Interviewer: The starting design is a 63-residue minibinder against the guanine nucleotide exchange factor MSS4 homolog.

Target: MDGNNECSNKTETEPKHFEKEIEDGMNRRTIKCKYCQSVILTPGSGDYFERDFQLPLMKQKKEACPETECVSSFWVVKDMFTFQNVGFSNTVGTTKYLTCADCEAGPIGYHDLNTRISYVALNRVSHTN

Starting binder: QIEYKAAKAKKLLLKFFRQLNPKMQELAREDMENVVNTSEDYTEEELIAMAYEIKDKYFKLQQ

Predicted complex (target, then binder):
Amino acid sequence: MDGNNECSNKTETEPKHFEKEIEDGMNRRTIKCKYCQSVILTPGSGDYFERDFQLPLMKQKKEACPETECVSSFWVVKDMFTFQNVGFSNTVGTTKYLTCADCEAGPIGYHDLNTRISYVALNRVSHTN
Amino acid sequence: QIEYKAAKAKKLLLKFFRQLNPKMQELAREDMENVVNTSEDYTEEELIAMAYEIKDKYFKLQQ
């Protein structure tokens, strides 16, 4: 069994408390931008999913950044119109990165152009209410 | 090399989409997606204007 240390839920920042945010496989609470508190997703609109992805480090403002970190917990959104607030980056390979459209803090996740599925990283957003 | 152009226009499109009835949402989806898909070819001001043009088109049709 590969209980590997690369992108397991055992990172220091991986909250063992995210399980309280998952109800019936979906976000129990409203998802908001960490910086401006704009609503990104309403309750029940994202599906919890685990996968490893090298996501660029989060910046408040757009910036070229070669550094990434492995993120493993996501809210999956299959229809872009489910988002209350989201911005997309330019295309990088087969990916567009997600941001808060109000303050441009990001990346908060990524969008796969091949599948057209969006992934919002749980550790890059706030869960409130 | 990550640029977040079109964020305001995308927010406007989401707002307008939600104000349309379900039939108009179905019809407007392609036009709205095209703004996002071609956003690299336009300025932010042009993208905002395109969002309002889409709003005007489909709000008139639903009346």

How does it sit?

Designer: Its N-terminal loop runs along the target's Asn90 and Tyr97, while its first two helices cover a hydrophobic patch around the target's Met80, Phe81 and Phe88. All structures are computed, and outcomes come from comparing predicted interfaces, not from measurement. The reference is the best design so far, initially this one.

Interviewer: What does K5M do? The binder's Lys5, in that loop, only grazes target Phe88.

Designer: Predicted binding is essentially unchanged. Methionine finds no lasting partner, so this side chain probably contributes little.

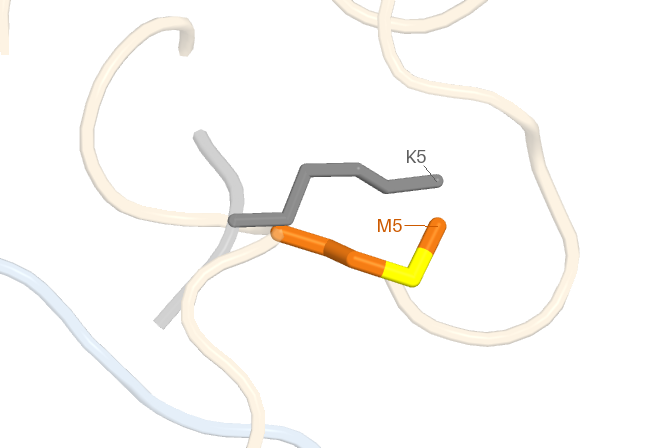
K5M, with the old side chain gray and the new orange; target residues, otherwise blue, are too distant to appear. Dashes in these pictures mark polar contacts in a single prediction; the text goes by what most predictions agree on, which may be fewer bonds.

Interviewer: And I2L? The loop's Ile2 rests on target Pro56 and Tyr97.

Designer: It is expected to bind about as well. Leucine keeps only Tyr97, which apparently suffices.

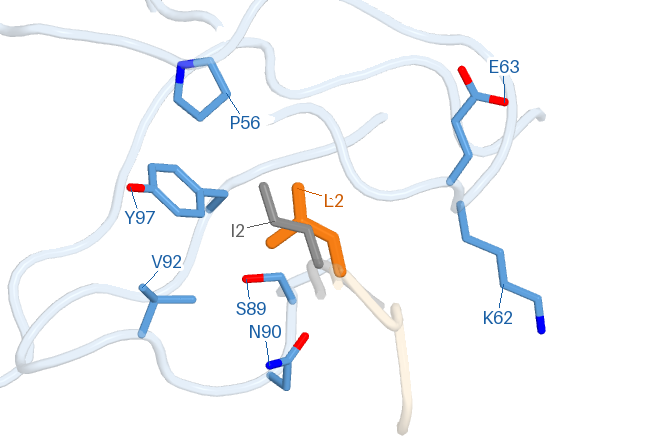
I2L near target Pro56 and Tyr97.

Interviewer: Q1V changes the binder's first residue, whose backbone hydrogen-bonds to target Asn90.

Designer: The prediction stays level. Valine adds contact with target Ala64 and retains the bond, which needs no particular side chain.

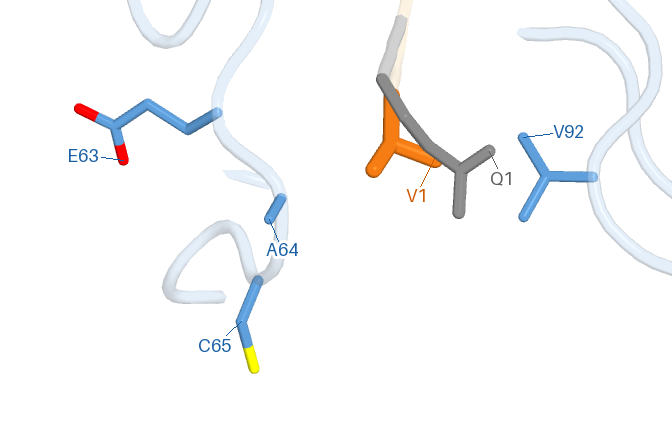
Q1V beside target Glu63 and Ala64.

Interviewer: What about F17V, in helix 1, where Phe17 lies against target Phe81?

Designer: That is predicted to impair binding. The complex has no reliable modelled arrangement, so I can only infer that the lost ring contact matters.

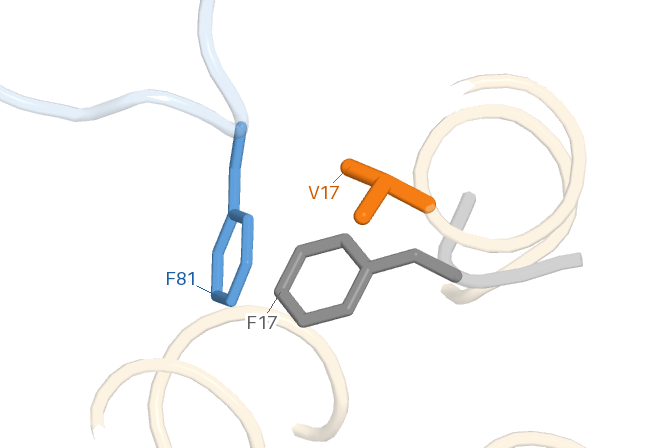
F17V with target Phe81.

Interviewer: Y4I replaces the loop tyrosine touching target Lys62, Ser89, Tyr97 and Thr99.

Designer: Expected binding is similar. Isoleucine holds on to Ser89 and Thr99, suggesting that the ring is dispensable here.

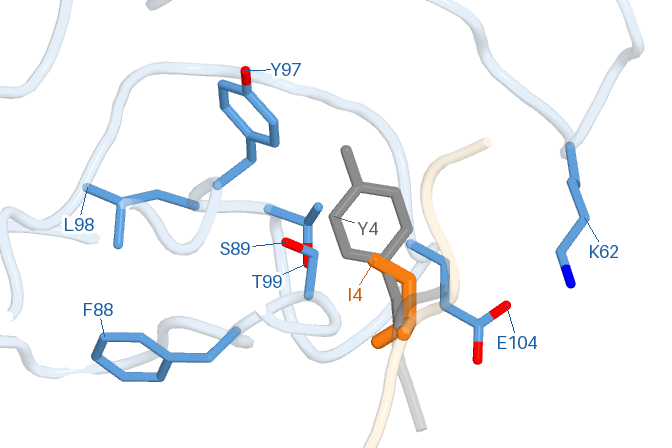
Y4I among target Lys62, Ser89, Tyr97 and Thr99.

Interviewer: And K10F? Lys10, on helix 1, lies against target Met80 and Val86.

Designer: This is expected to be a much stronger binder, and it becomes the reference. Phenylalanine keeps those contacts and reaches target Phe81 and Phe88. The likely benefit is replacing a charge, which is costly to bury, with a nonpolar group in a hydrophobic patch.

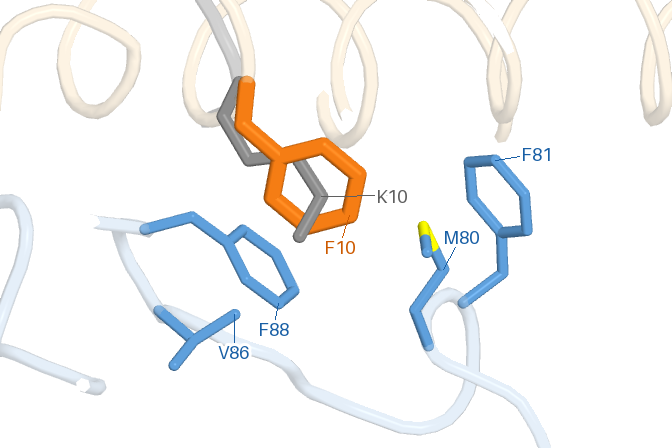
K10F among target Met80, Phe81, Val86 and Phe88.

Interviewer: How does F17V fare with Phe10 present? The binder's Phe17 still meets target Phe81.

Designer: It is predicted to impair binding severely. Valine touches Phe81, but the binder's Phe10 and Glu33 no longer do. A large ring at position 17 may help seat Phe81 against its other partners.

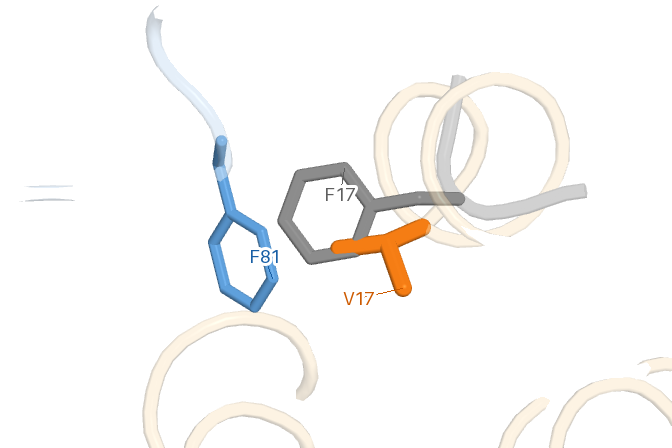
F17V beside target Phe81.

Interviewer: E40D shortens an acid on helix 2. Glu40 touches target Asn90 and hydrogen-bonds to Thr91's backbone and side chain.

Designer: The mutation is predicted to improve binding, making K10F+E40D the reference. Aspartate preserves those interactions and adds a salt bridge to target Lys96, while the binder's Ala6 gains packing and a backbone hydrogen bond with target Phe88. The shorter side chain probably positions its charge better.

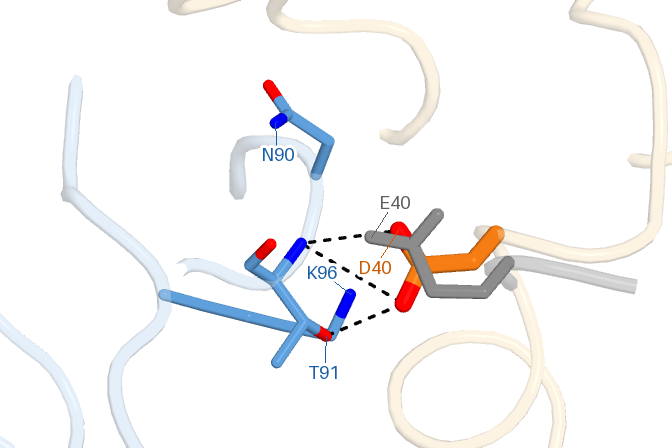
E40D with target Asn90, Thr91 and Lys96.

Interviewer: What happens with I2E, at the isoleucine resting on target Pro56 and Tyr97?

Designer: This variant is expected to be a weaker binder. Glutamate makes no stable contact, and the binder's Gln1 and Glu3 lose hydrogen bonding to target Asn90. Since leucine is tolerated, a hydrophobic residue here seems to anchor the loop.

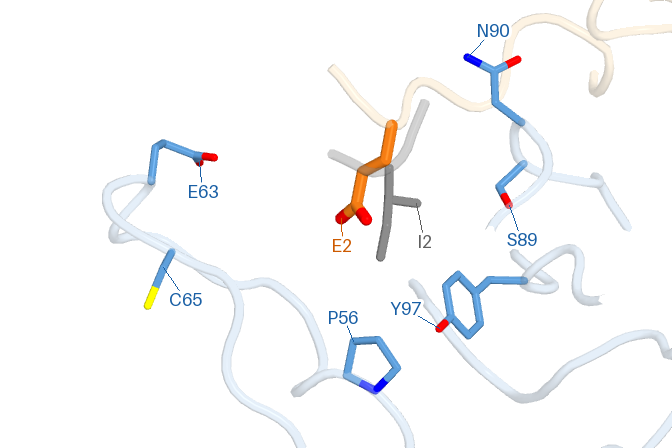
I2E near target Pro56, Asn90 and Tyr97.

Interviewer: F17Y adds a hydroxyl to the ring facing target Phe81.

Designer: Modelled binding holds steady. Tyrosine also lies against Phe81, consistent with a preference for a large aromatic side chain.

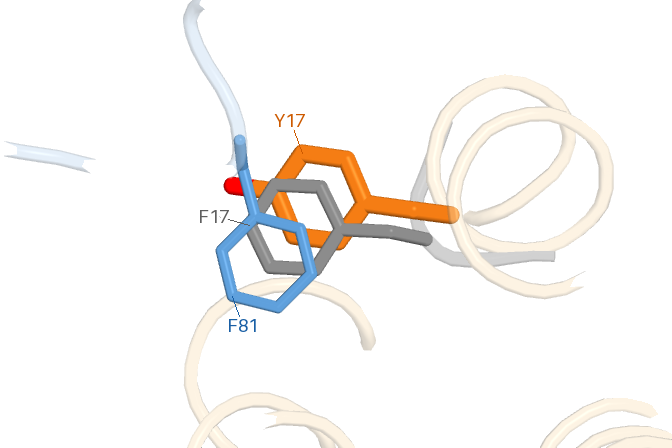
F17Y with target Phe81.

Interviewer: R18E reverses a charge on helix 1, where Arg18 hydrogen-bonds to the backbone of target Phe81 and Phe83.

Designer: The predicted effect is neutral. Glutamate merely brushes target Gln84, so arginine's bonds appear expendable.

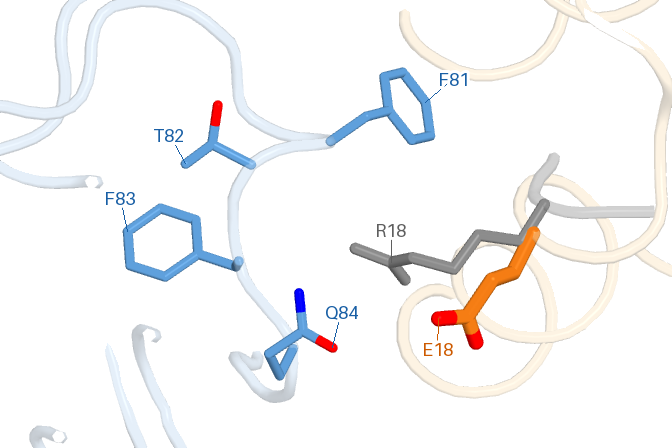
R18E near target Phe81, Phe83 and Gln84.

Interviewer: And R18K, replacing that same backbone-bonded arginine but keeping its charge?

Designer: No real change is predicted. Lysine hydrogen-bonds to target Gln84 instead, and the position seems to accept either charge.

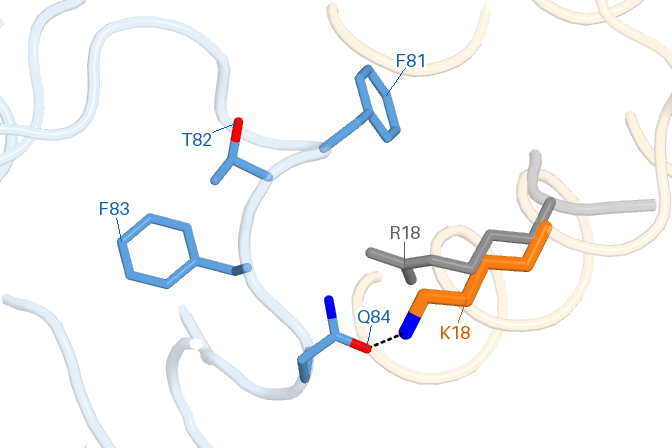
R18K near target Phe81, Phe83 and Gln84.

Interviewer: What of Q1N? In this reference, the binder's Gln1 touches target Ala64 and bonds through its backbone to Asn90.

Designer: It is expected to bind comparably. Asparagine preserves both interactions, again suggesting that the side chain matters little.

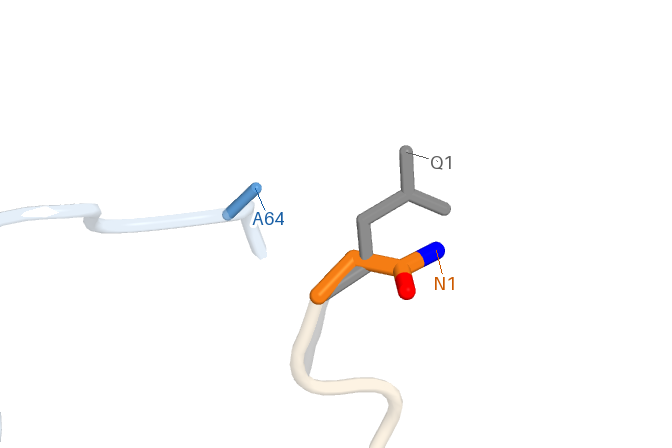
Q1N beside target Ala64.

Interviewer: F10V shrinks the residue lying against target Met80, Phe81, Val86 and Phe88.

Designer: Predicted binding is about the same. Valine keeps only Val86 and Phe88. That suggests the advantage over lysine comes from nonpolar character more than from the ring, although this trial also has Asp40 present.

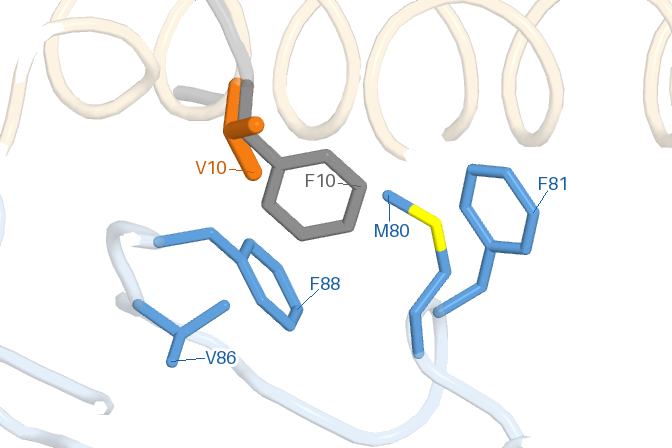
F10V among target Met80, Phe81, Val86 and Phe88.

Interviewer: And A6V? The loop's Ala6 touches target Phe88 and pairs with its backbone.

Designer: The prediction hardly moves. Valine keeps the packing and the hydrogen bond, so its extra bulk apparently fits without adding much.

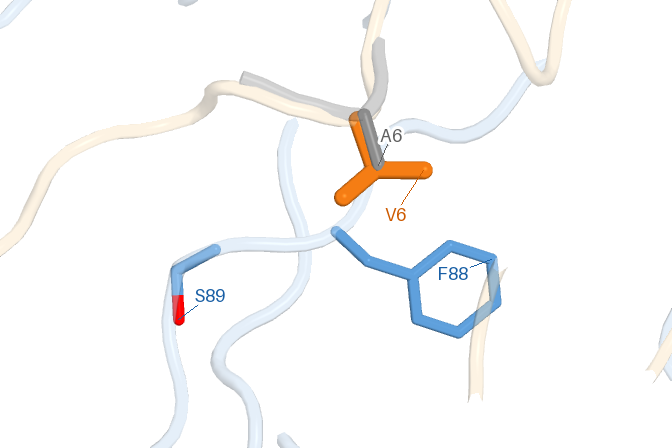
A6V beside target Phe88 and Ser89.

Interviewer: V36D puts an acid on helix 2, where Val36 contacts target Met80, Phe88 and Lys96.

Designer: It is predicted to impair binding. Aspartate forms a salt bridge with Lys96 and still touches Phe88, but leaves Met80, and the binder's Ala6 loses its hold on Phe88. The new charge pair probably cannot repay the disrupted hydrophobic packing.

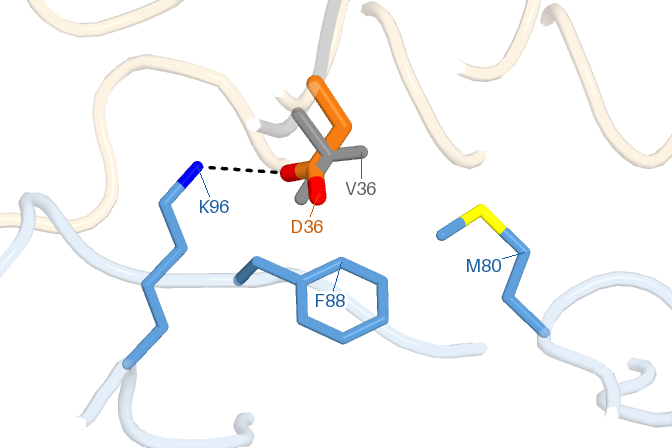
V36D with target Met80, Phe88 and Lys96.

Interviewer: How about L14E? Leu14, on helix 1, sits against target Phe81 and Phe83.

Designer: That design is expected to be a far weaker binder. Glutamate touches target Phe83 and Gln84 and hydrogen-bonds to the backbone of Asn85 and Val86, but gives up Phe81. The binder's Ala6 and Phe10 also part from target Phe88 and Val86, respectively. A charge in this hydrophobic patch likely costs more than the new bonds return.

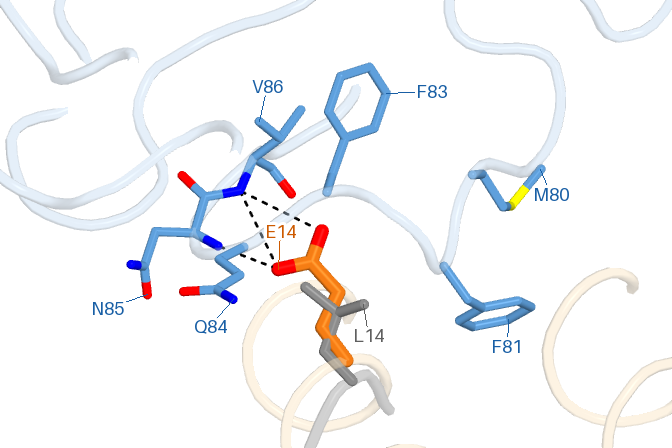
L14E among target Phe81, Phe83, Gln84, Asn85 and Val86.

Interviewer: Which design comes out best overall?

Designer: K10F+E40D, which has a confidently modelled interface and is expected to be a much stronger binder than the start.

Final binder: QIEYKAAKAFKLLLKFFRQLNPKMQELAREDMENVVNTSDDYTEEELIAMAYEIKDKYFKLQQ

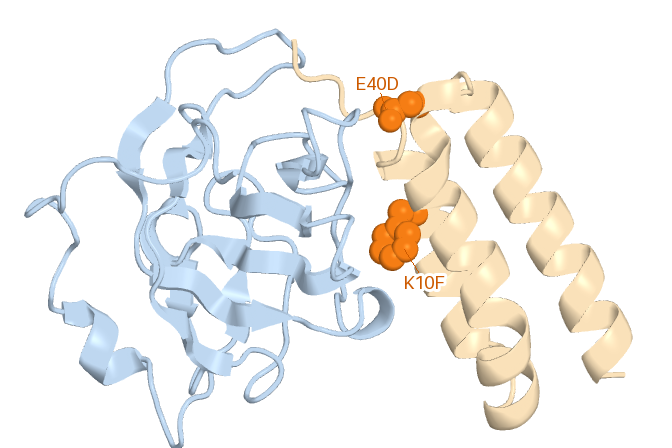
The final complex, with the target pale blue, the binder pale orange and the K10F+E40D side chains as orange spheres.

Interviewer: So what does this target want from a binder?

Designer: The predictions favor nonpolar cover for the target's Met80, Phe81, Phe83, Val86 and Phe88. On the binder, that means phenylalanine or valine at 10, leucine at 14, phenylalanine or tyrosine at 17, and valine at 36. They also favor aspartate at 40, beside target Thr91 and Lys96, and isoleucine or leucine at 2, in a loop that pairs with the target's backbone. Binder positions 1, 4, 5, 6 and 18 tolerate the substitutions tried. The predictions disfavor lysine at 10, valine at 17, and acids at 2, 14 or 36, even where the acid gains a salt bridge or hydrogen bonds.